The target is acylphosphatase from Propionibacterium sp. oral taxon 192. Its site includes the Arg14 to Gly19 loop, a helix bearing Arg21, Trp22, Ser23 and His26, and nearby Arg68 and Trp69.

Target sequence: MGEVRGVRVLVGGRVQGVGFRWSTLHRAEALGLTGWVRNLPDGHVEVLAHGEAAVIDAFVEWLREGPRWAQVRELRVYAVPHDPGLIGFTVR

Starting binder, an 80-residue minibinder: PSPEEARDLVMDLLLDLEEAGIVSRELVRRVAKASPETIRRIAEYIESLIESNPEEPLSLAEKEDIAVKIKEELKRDEGQ

Predicted complex (target, then binder):
């Protein structure tokens, strides 16, 4: 079993209203990650994800591209502590 | 767009429209049950607006136009 990591990712650019939250949900579910995704009032998409480190790395690389209509211009990744209260992956 | 891509685009925008009060929760439920072809037509309309001004978020007027388009497409789906 690999290391478990948590990340908080801020995604900037043309990323809201383009399918980002639902695409992120589907990808995270397929990868077995826990956490959530939401739109921020400033136009960013915020993602919190926990899972195996290699899977988190792959997920972050997917976030750099996003869905078809997204234009990701900024991606900031922060390490976060594991939150055992997170069950499944949701859109907030 | 693929059926999954179309659905993701439509549902993501519908959440924003509902939060803004432009569409009702009832409309969101109706779209969730709509045929894949209806979803595709709605997604293509949204796509055309996004691509016509790719550097800017959708305006309030464009969001209202999308709500009108959704209602038209649902009537078409229901009228069969």
């Amino acid at each position: 079993m690999g290391e478990v990591r948590g990340v908080r990712v801020l995604v900037g650019g043309r990323v809201q209203g383009v399918g980002f939250r639902w695409s992120t949900l589907h990808r995270a579910e397929a990868l077995g990650l826990t956490g959530w995704v939401r739109n921020l009032p400033d136009g960013h998409v915020e993602v919190l994800a926990h899972g195996e480190a290699a899977v988190i790395d792959a997920f972050v690389e997917w976030l750099r591209e996003g869905p078809r209509w997204a234009q990701v211009r900024e991606l900031r990744v922060y390490a976060v502590p594991h939150d055992p209260g997170l069950i499944g992956f949701t859109v907030r | 767009p693929s059926p999954e891509e179309a659905r993701d685009l439509v549902m993501d925008l519908l959440l924003d429209l509902e939060e803004a009060g432009i569409v009702s929760r009832e409309l969101v439920r109706r779209v969730a049950k709509a045929s894949p072809e209806t979803i595709r037509r709605i997604a293509e309309y949204i796509e055309s607006l996004i691509e016509s001004n790719p550097e800017e978020p959708l305006s309030l007027a464009e969001k209202e136009d999308i709500a009108v388009k959704i209602k038209e497409e649902l009537k078409r789906d229901e009228g069969q």

Every structure and binding outcome here is computed, not measured. Residues belong to the binder unless marked as the target's.

## Mutant 1

First-helix Asp16 contacts target Arg21 and Asn39; loop residue Leu58 has no steady partner. Does D16S+L58D improve, impair or maintain binding?

Result: It likely maintains it, and the starting design remains the current lead. Ser16 hydrogen-bonds to the same partners while Glu19 pairs with target Arg21, perhaps compensating. Asp58 finds no steady partner.

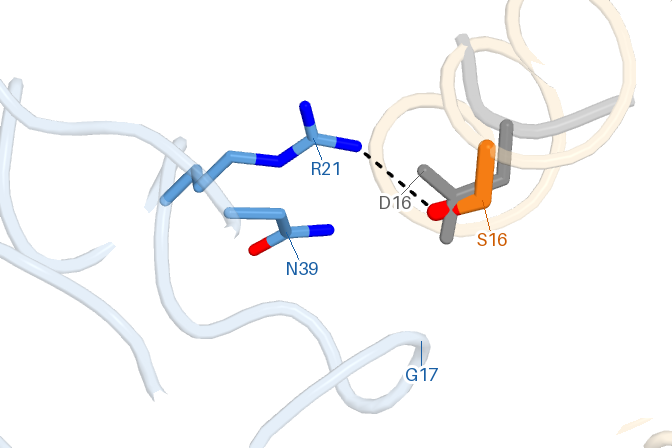
D16S near target Arg21 and Asn39, with the old side chain gray, the new orange and target residues blue. Here and below, any dashes link polar atoms that lie close in one sampled model; the discussion ignores those that don't recur across predictions.

## Mutant 2

First-helix Asp8 touches target Trp22, Ser23 and His26. How does D8F+D16E, which also lengthens Asp16, compare?

Result: It is predicted to bind more tightly and becomes the current lead. Phe8 packs against the same residues, and Glu16 switches to the backbone of target Gly17. Either edit could be responsible.

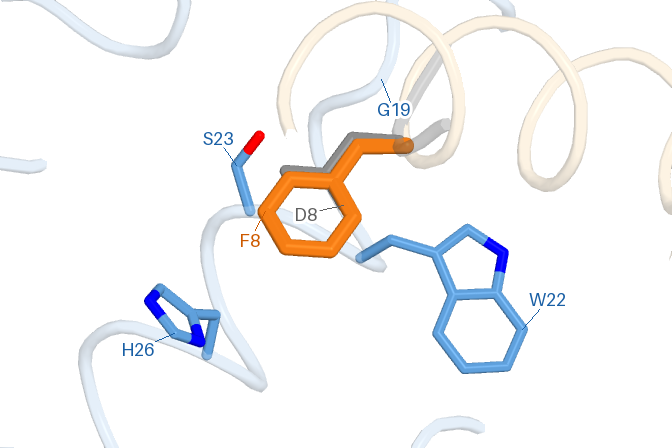
D8F near target Trp22, Ser23 and His26.

## Mutant 3

Phe8 lies against the target helix, first-helix Leu13 grazes target Gly17, and Leu58 grazes target Arg14. Is F8D+L13M+L58D a gain or a loss?

Result: A predicted gain, and these edits carry forward. Asp8 again hydrogen-bonds to target His26, flexible Met13 settles against Gly17, and Asp58 now forms a salt bridge with Arg14. Closer fit and complementary charge may both help.

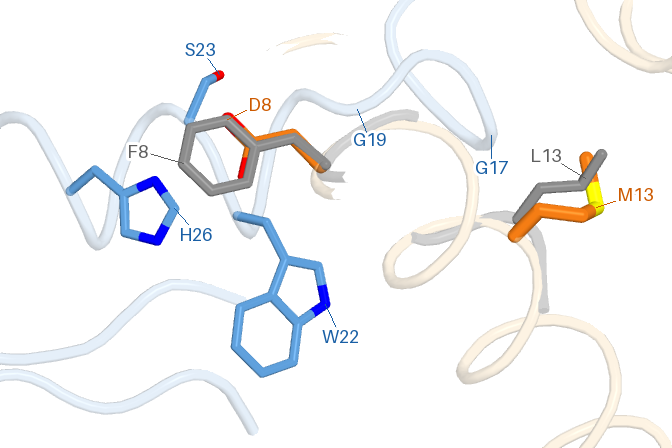
F8D+L13M near target Gly17, Trp22 and His26.

## Mutant 4

Met13 rests on target Gly17, while first-helix Glu19 and Asp58 pair with target Arg21 and Arg14 respectively. Does M13R+E19Y+D58E help or spoil binding?

Result: It is predicted to spoil it. Glu58 keeps its salt bridge, but Tyr19 loses contact, and Arg13 brings a probably repulsive positive charge near target Arg14.

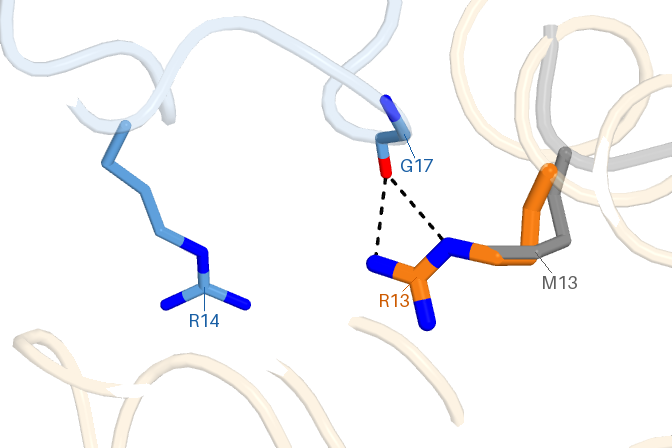
M13R near target Arg14 and Gly17.

## Mutant 5

In the first helix, Glu5 touches target Arg68 and Trp69, Met11 target Trp22, and Glu16 target Gly17. Could E5S+M11I+E16D boost binding?

Result: No, predicted binding falls sharply. Ile11 keeps its partner and Asp16 regains its original ones. Short, neutral Ser5 loses the salt bridge to target Arg68, a plausible cost.

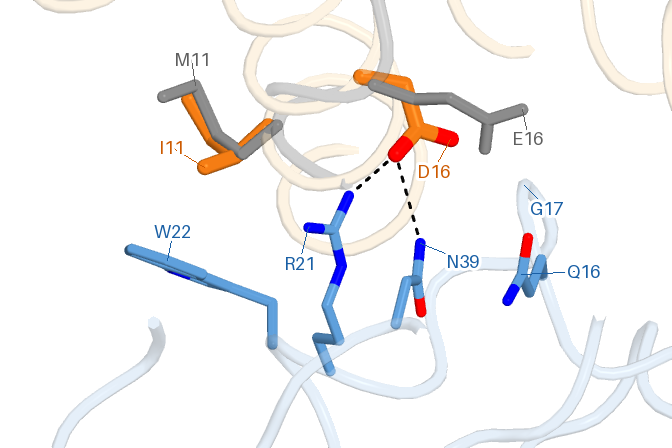
E16D+M11I near target Gly17, Arg21, Trp22 and Asn39.

## Mutant 6

Met13 touches target Gly17, Glu19 pairs with target Arg21, and the backbone of loop residue Pro54 hydrogen-bonds to target Arg14. What does M13H+E19Y+P54N do?

Result: Binding likely holds level, and the current lead stays. Asn54 loses contact, but His13 hydrogen-bonds to target Gly17 and Tyr19 meets target Arg92. Glu16 takes over pairing with target Arg21, perhaps offsetting the losses.

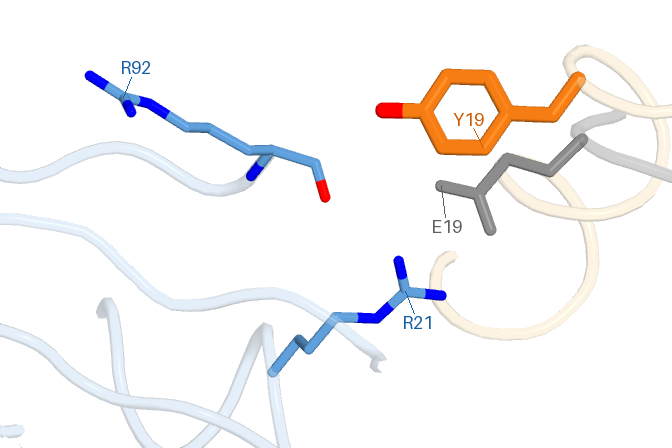
E19Y near target Arg21 and Arg92.

## Mutant 7

First-helix Leu15 lies against target Arg21, third-helix Glu47 hydrogen-bonds to target Trp69, and loop residue Pro57 grazes target Arg14. How does L15D+E47R+P57V compare?

Result: Predicted binding is much weaker. Asp15 hydrogen-bonds to target Trp22 and Val57 touches Arg14, but Glu56 and Asp58 release that arginine. Arg47 loses the hydrogen bond, and its charge may be unwelcome near target Arg68.

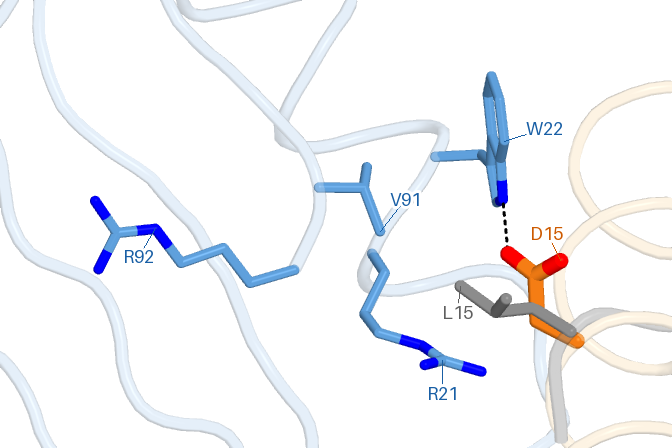
L15D near target Arg21 and Trp22.

## Mutant 8

The backbones of Pro54 and Glu56 hydrogen-bond to target Arg14, while Glu55 brushes target Arg14, Gln71 and Arg73. Is P54L+E55L+E56I a gain or a loss?

Result: A predicted loss. Leu54 and Ile56 lose contact, and Leu55 only grazes target Gly17. Hydrophobic replacements may shift this loop and weaken its attraction to the arginines.

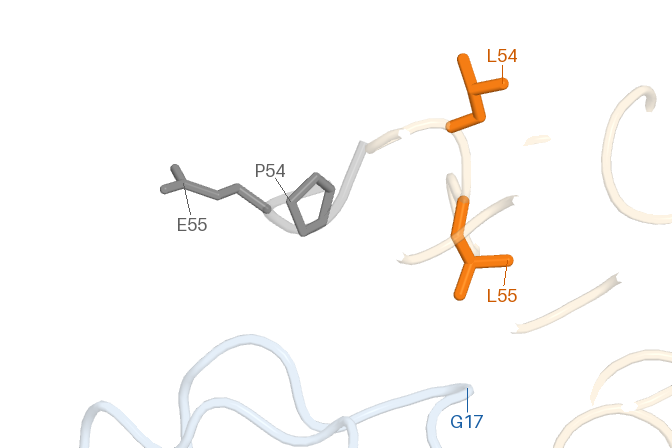
E55L+P54L near target Gly17, with the old binder overlaid on the new pose.

## Mutant 9

Asp8 touches target Trp22 and His26, third-helix Ile46 has no steady partner, and Glu55 makes only glancing contacts. Does D8V+I46T+E55Q help or hurt?

Result: It likely hurts greatly. Val8 shifts to target Gly19 and Ser23, Gln55 hydrogen-bonds to target Arg73, and Thr46 stays uninvolved. Pro1 and Ile50 leave target Trp69, suggesting poorer seating overall.

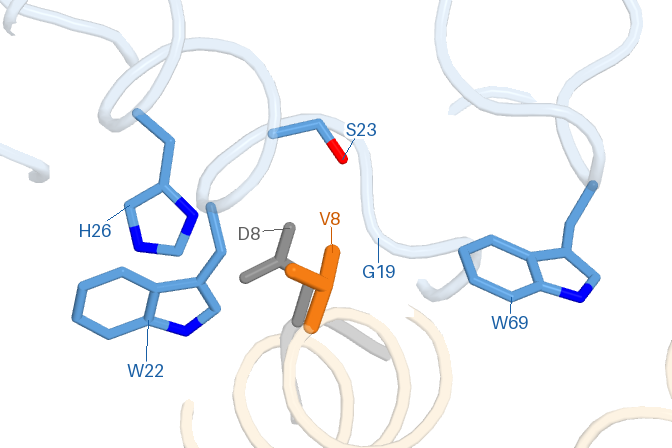
D8V near target Gly19, Trp22, Ser23 and His26.

## Mutant 10

First-helix Leu9 nestles against target Val18 and Trp69; Glu55 sits at the site's edge. Could L9Y+E55Q strengthen binding?

Result: No, predicted binding drops steeply, with no reliable placement on the target. Tyrosine may be too bulky here, though E55Q appears in both this mutant and the last and could contribute.

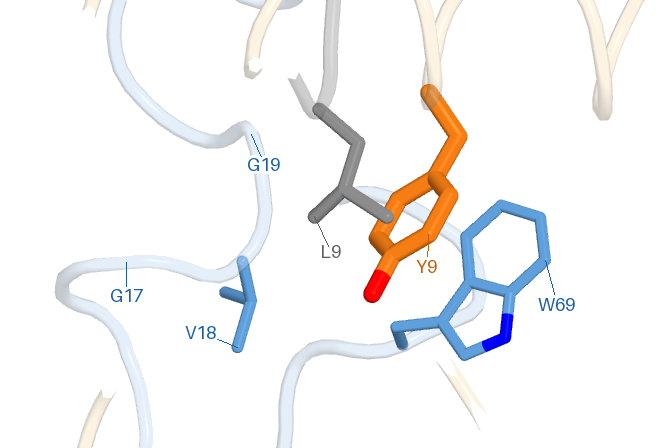
L9Y near target Val18 and Trp69.

## Mutant 11

Glu5 pairs with target Arg68, Asp8 hydrogen-bonds to target His26, and Glu56 to target Arg14. Does E5I+D8F+E56P improve, impair or maintain binding?

Result: It likely impairs it severely, leaving the pose uncertain. Phe8 is tolerated in mutant 2, so suspicion falls more on removing Glu5's charge or constraining the loop with proline.

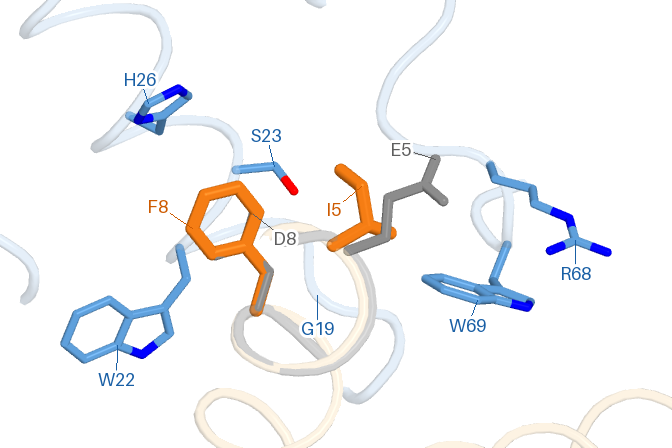
D8F+E5I near target Trp22, His26, Arg68 and Trp69.

## Mutant 12

Leu9 touches target Val18 and Trp69, and Leu15 target Arg21. Between them, Asp12 hydrogen-bonds to the target backbone from Gly17 to Phe20 and pairs with Arg21. How does L9W+D12Y+L15G compare?

Result: It is predicted to bind far more weakly, without a trustworthy pose. Large rings probably crowd the site, and tyrosine cannot reproduce a compact carboxylate's hydrogen bonds. Glycine may also loosen the helix.

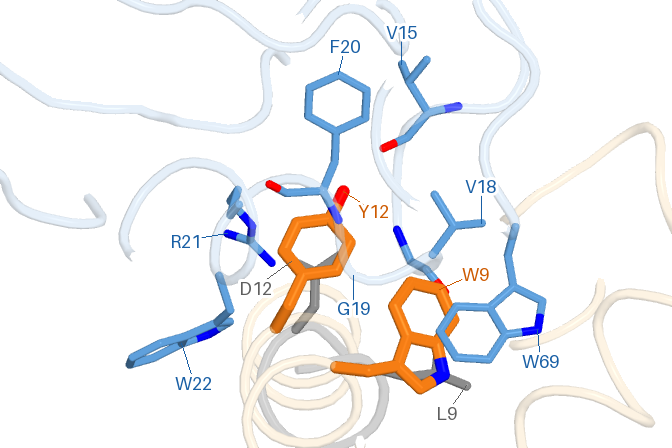
D12Y+L9W near target Gly17 to Trp22 and Trp69, overlaid on the earlier pose.

## Mutant 13

Leu9 covers target Val18 and Trp69, Asp12 grips the target's loop, and Pro54 contacts target Arg14. Is L9R+D12K+P54V a gain or a loss?

Result: A large predicted loss, with no dependable pose. Arg9 puts charge on a hydrophobic patch, and Lys12 would face backbone NH groups and target Arg21. Both seem poor matches.

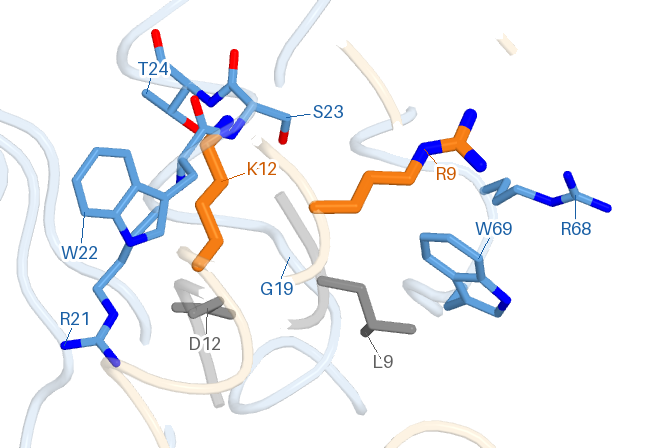
D12K+L9R near target Gly19, Arg21 and Trp69, overlaid on the earlier pose.

## Mutant 14

Pro54 and Glu56 reach target Arg14 through their backbones. Does P54V+E56D help or spoil binding?

Result: It likely spoils it. Neither replacement keeps steady contact, and Asn53 and Asp58 also release target Arg14. Charge is unchanged, so loop shape seems to matter.

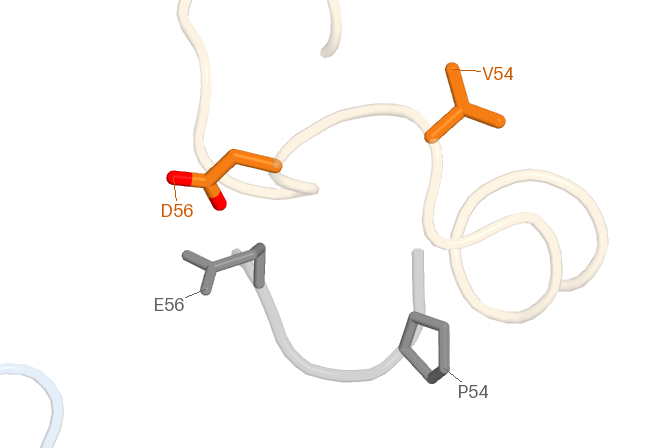
P54V+E56D, with the old binder overlaid on the new pose and no target residue close enough to draw.

## Mutant 15

Terminal Pro1 touches target Trp69, and Leu15 target Arg21. Could P1H+L15E boost binding?

Result: No, binding likely stays level, and the current lead stands. His1 touches target Arg68 and Trp69, while Glu15 lies against target Trp22. Both positions seem to allow alternative packing.

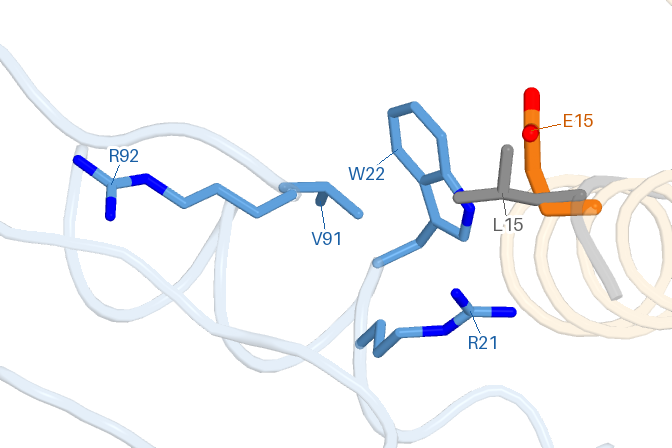
L15E near target Arg21 and Trp22.

## Mutant 16

Met13 and Glu16 contact target Gly17, and Glu56 target Arg14. What does M13D+E16F+E56N do?

Result: It likely impairs binding greatly, and no convincing pose emerges. Phenylalanine lacks the side-chain hydrogen bonding of Asp, Ser and Glu at position 16, but any of these edits could contribute.

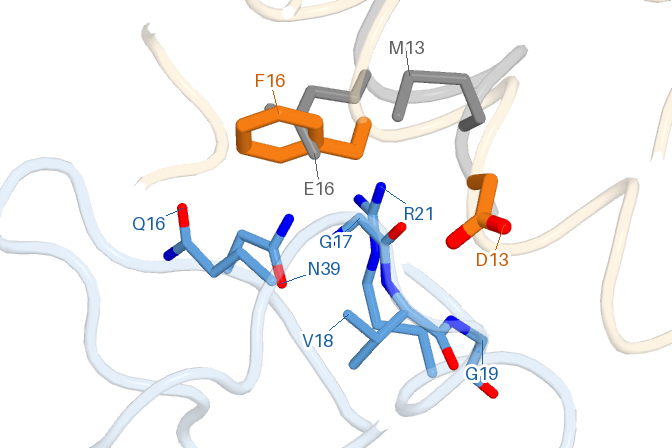
E16F+M13D near target Gly17, Arg21 and Asn39, overlaid on the earlier pose.

## Mutant 17

Met11 rests on target Trp22, and Pro57 grazes target Arg14. How does M11I+P57W compare?

Result: Predicted binding is weaker. Ile11 keeps its partner, and Trp57 contacts target Arg14 and Gly17. However, Asn53, Glu56 and Asp58 release Arg14, suggesting, as with Val57, that proline helps shape the loop.

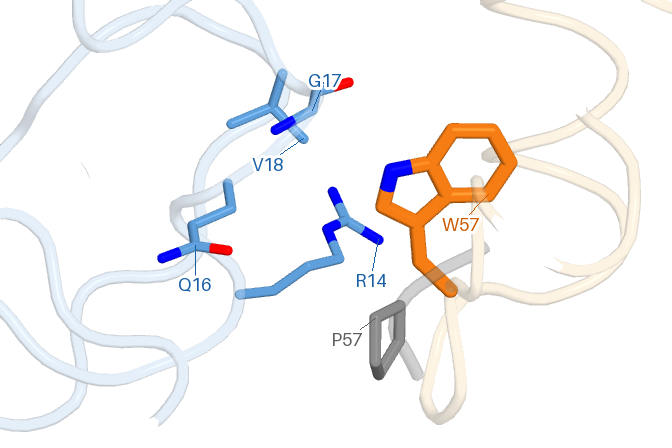
P57W near target Arg14 and Gly17.

## Mutant 18

Met11 touches target Trp22; third-helix Arg40 has no steady partner. Is M11P+R40Q a gain or a loss?

Result: A predicted gain, making this the current lead. Pro11 keeps its partner, Gln40 stays uninvolved, and Asp8 and Asp12 add packing against target Ser23 and Arg21 respectively, though Asp12 releases target Phe20. These small shifts do not clearly explain the gain, especially as proline usually strains helices.

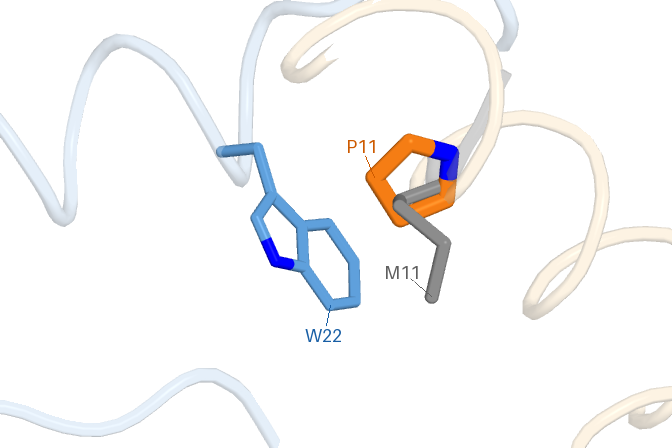
M11P near target Trp22.

## Mutant 19

Asp8 touches target Trp22, Ser23 and His26. In the third helix, Glu47 holds target Arg68 and Trp69, and Glu51 grazes Arg68. Does D8E+E47P+E51D help or hurt?

Result: It is predicted to hurt badly, leaving no reliable pose. Pro47 removes a carboxylate and may bend its helix, although the other edits cannot be excluded.

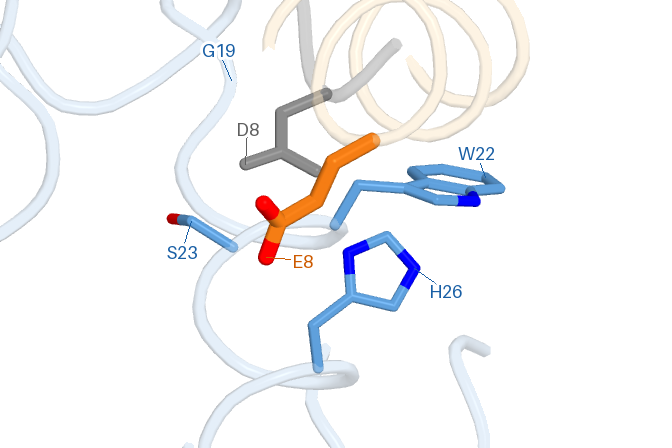
D8E near target Trp22, Ser23 and His26, overlaid on the earlier pose.

## What this target wants

The best design is mutant 18, carrying M11P+L13M+D16E+R40Q+L58D. It has a confidently modelled interface and far better predicted binding than the start.

Final sequence: PSPEEARDLVPDMLLELEEAGIVSRELVRRVAKASPETIQRIAEYIESLIESNPEEPDSLAEKEDIAVKIKEELKRDEGQ

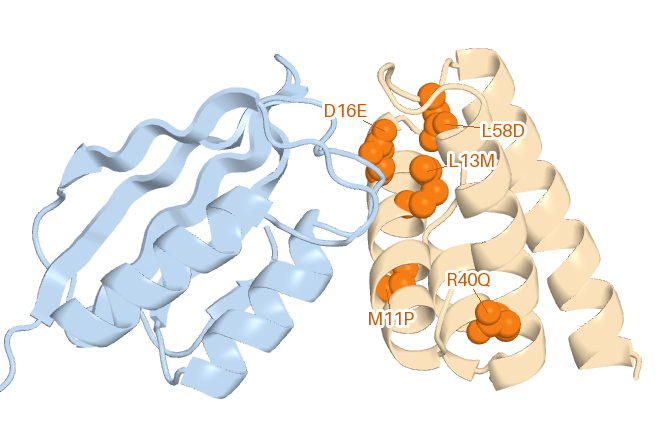
The final complex, with the target pale blue, the binder pale orange and changed side chains as orange spheres.

The predictions favor an acidic binder with closely fitted hydrophobic contacts, though no single edit is tested alone. Asp12 appears central, holding the target's Gly17 loop and Arg21, while medium-sized, nonpolar Leu9 covers target Val18 and Trp69. Glu5 and Glu47 supply negative charge for target Arg68. The loop from Asn53 to Asp58 presents backbone hydrogen bonds and a carboxylate to target Arg14.

Beside target Gly17, the favored residues are an uncharged one at 13, such as methionine, and a hydrogen-bonding one at 16, such as glutamate. Asp8 and Pro11 suit the surface around target Trp22, while positions 1, 15 and 19 appear more forgiving. The predictions argue against aromatic or positive side chains at 9 and 12, charge at 13, losing the acids at 5 and 47, and reshaping the loop at 56 and 57.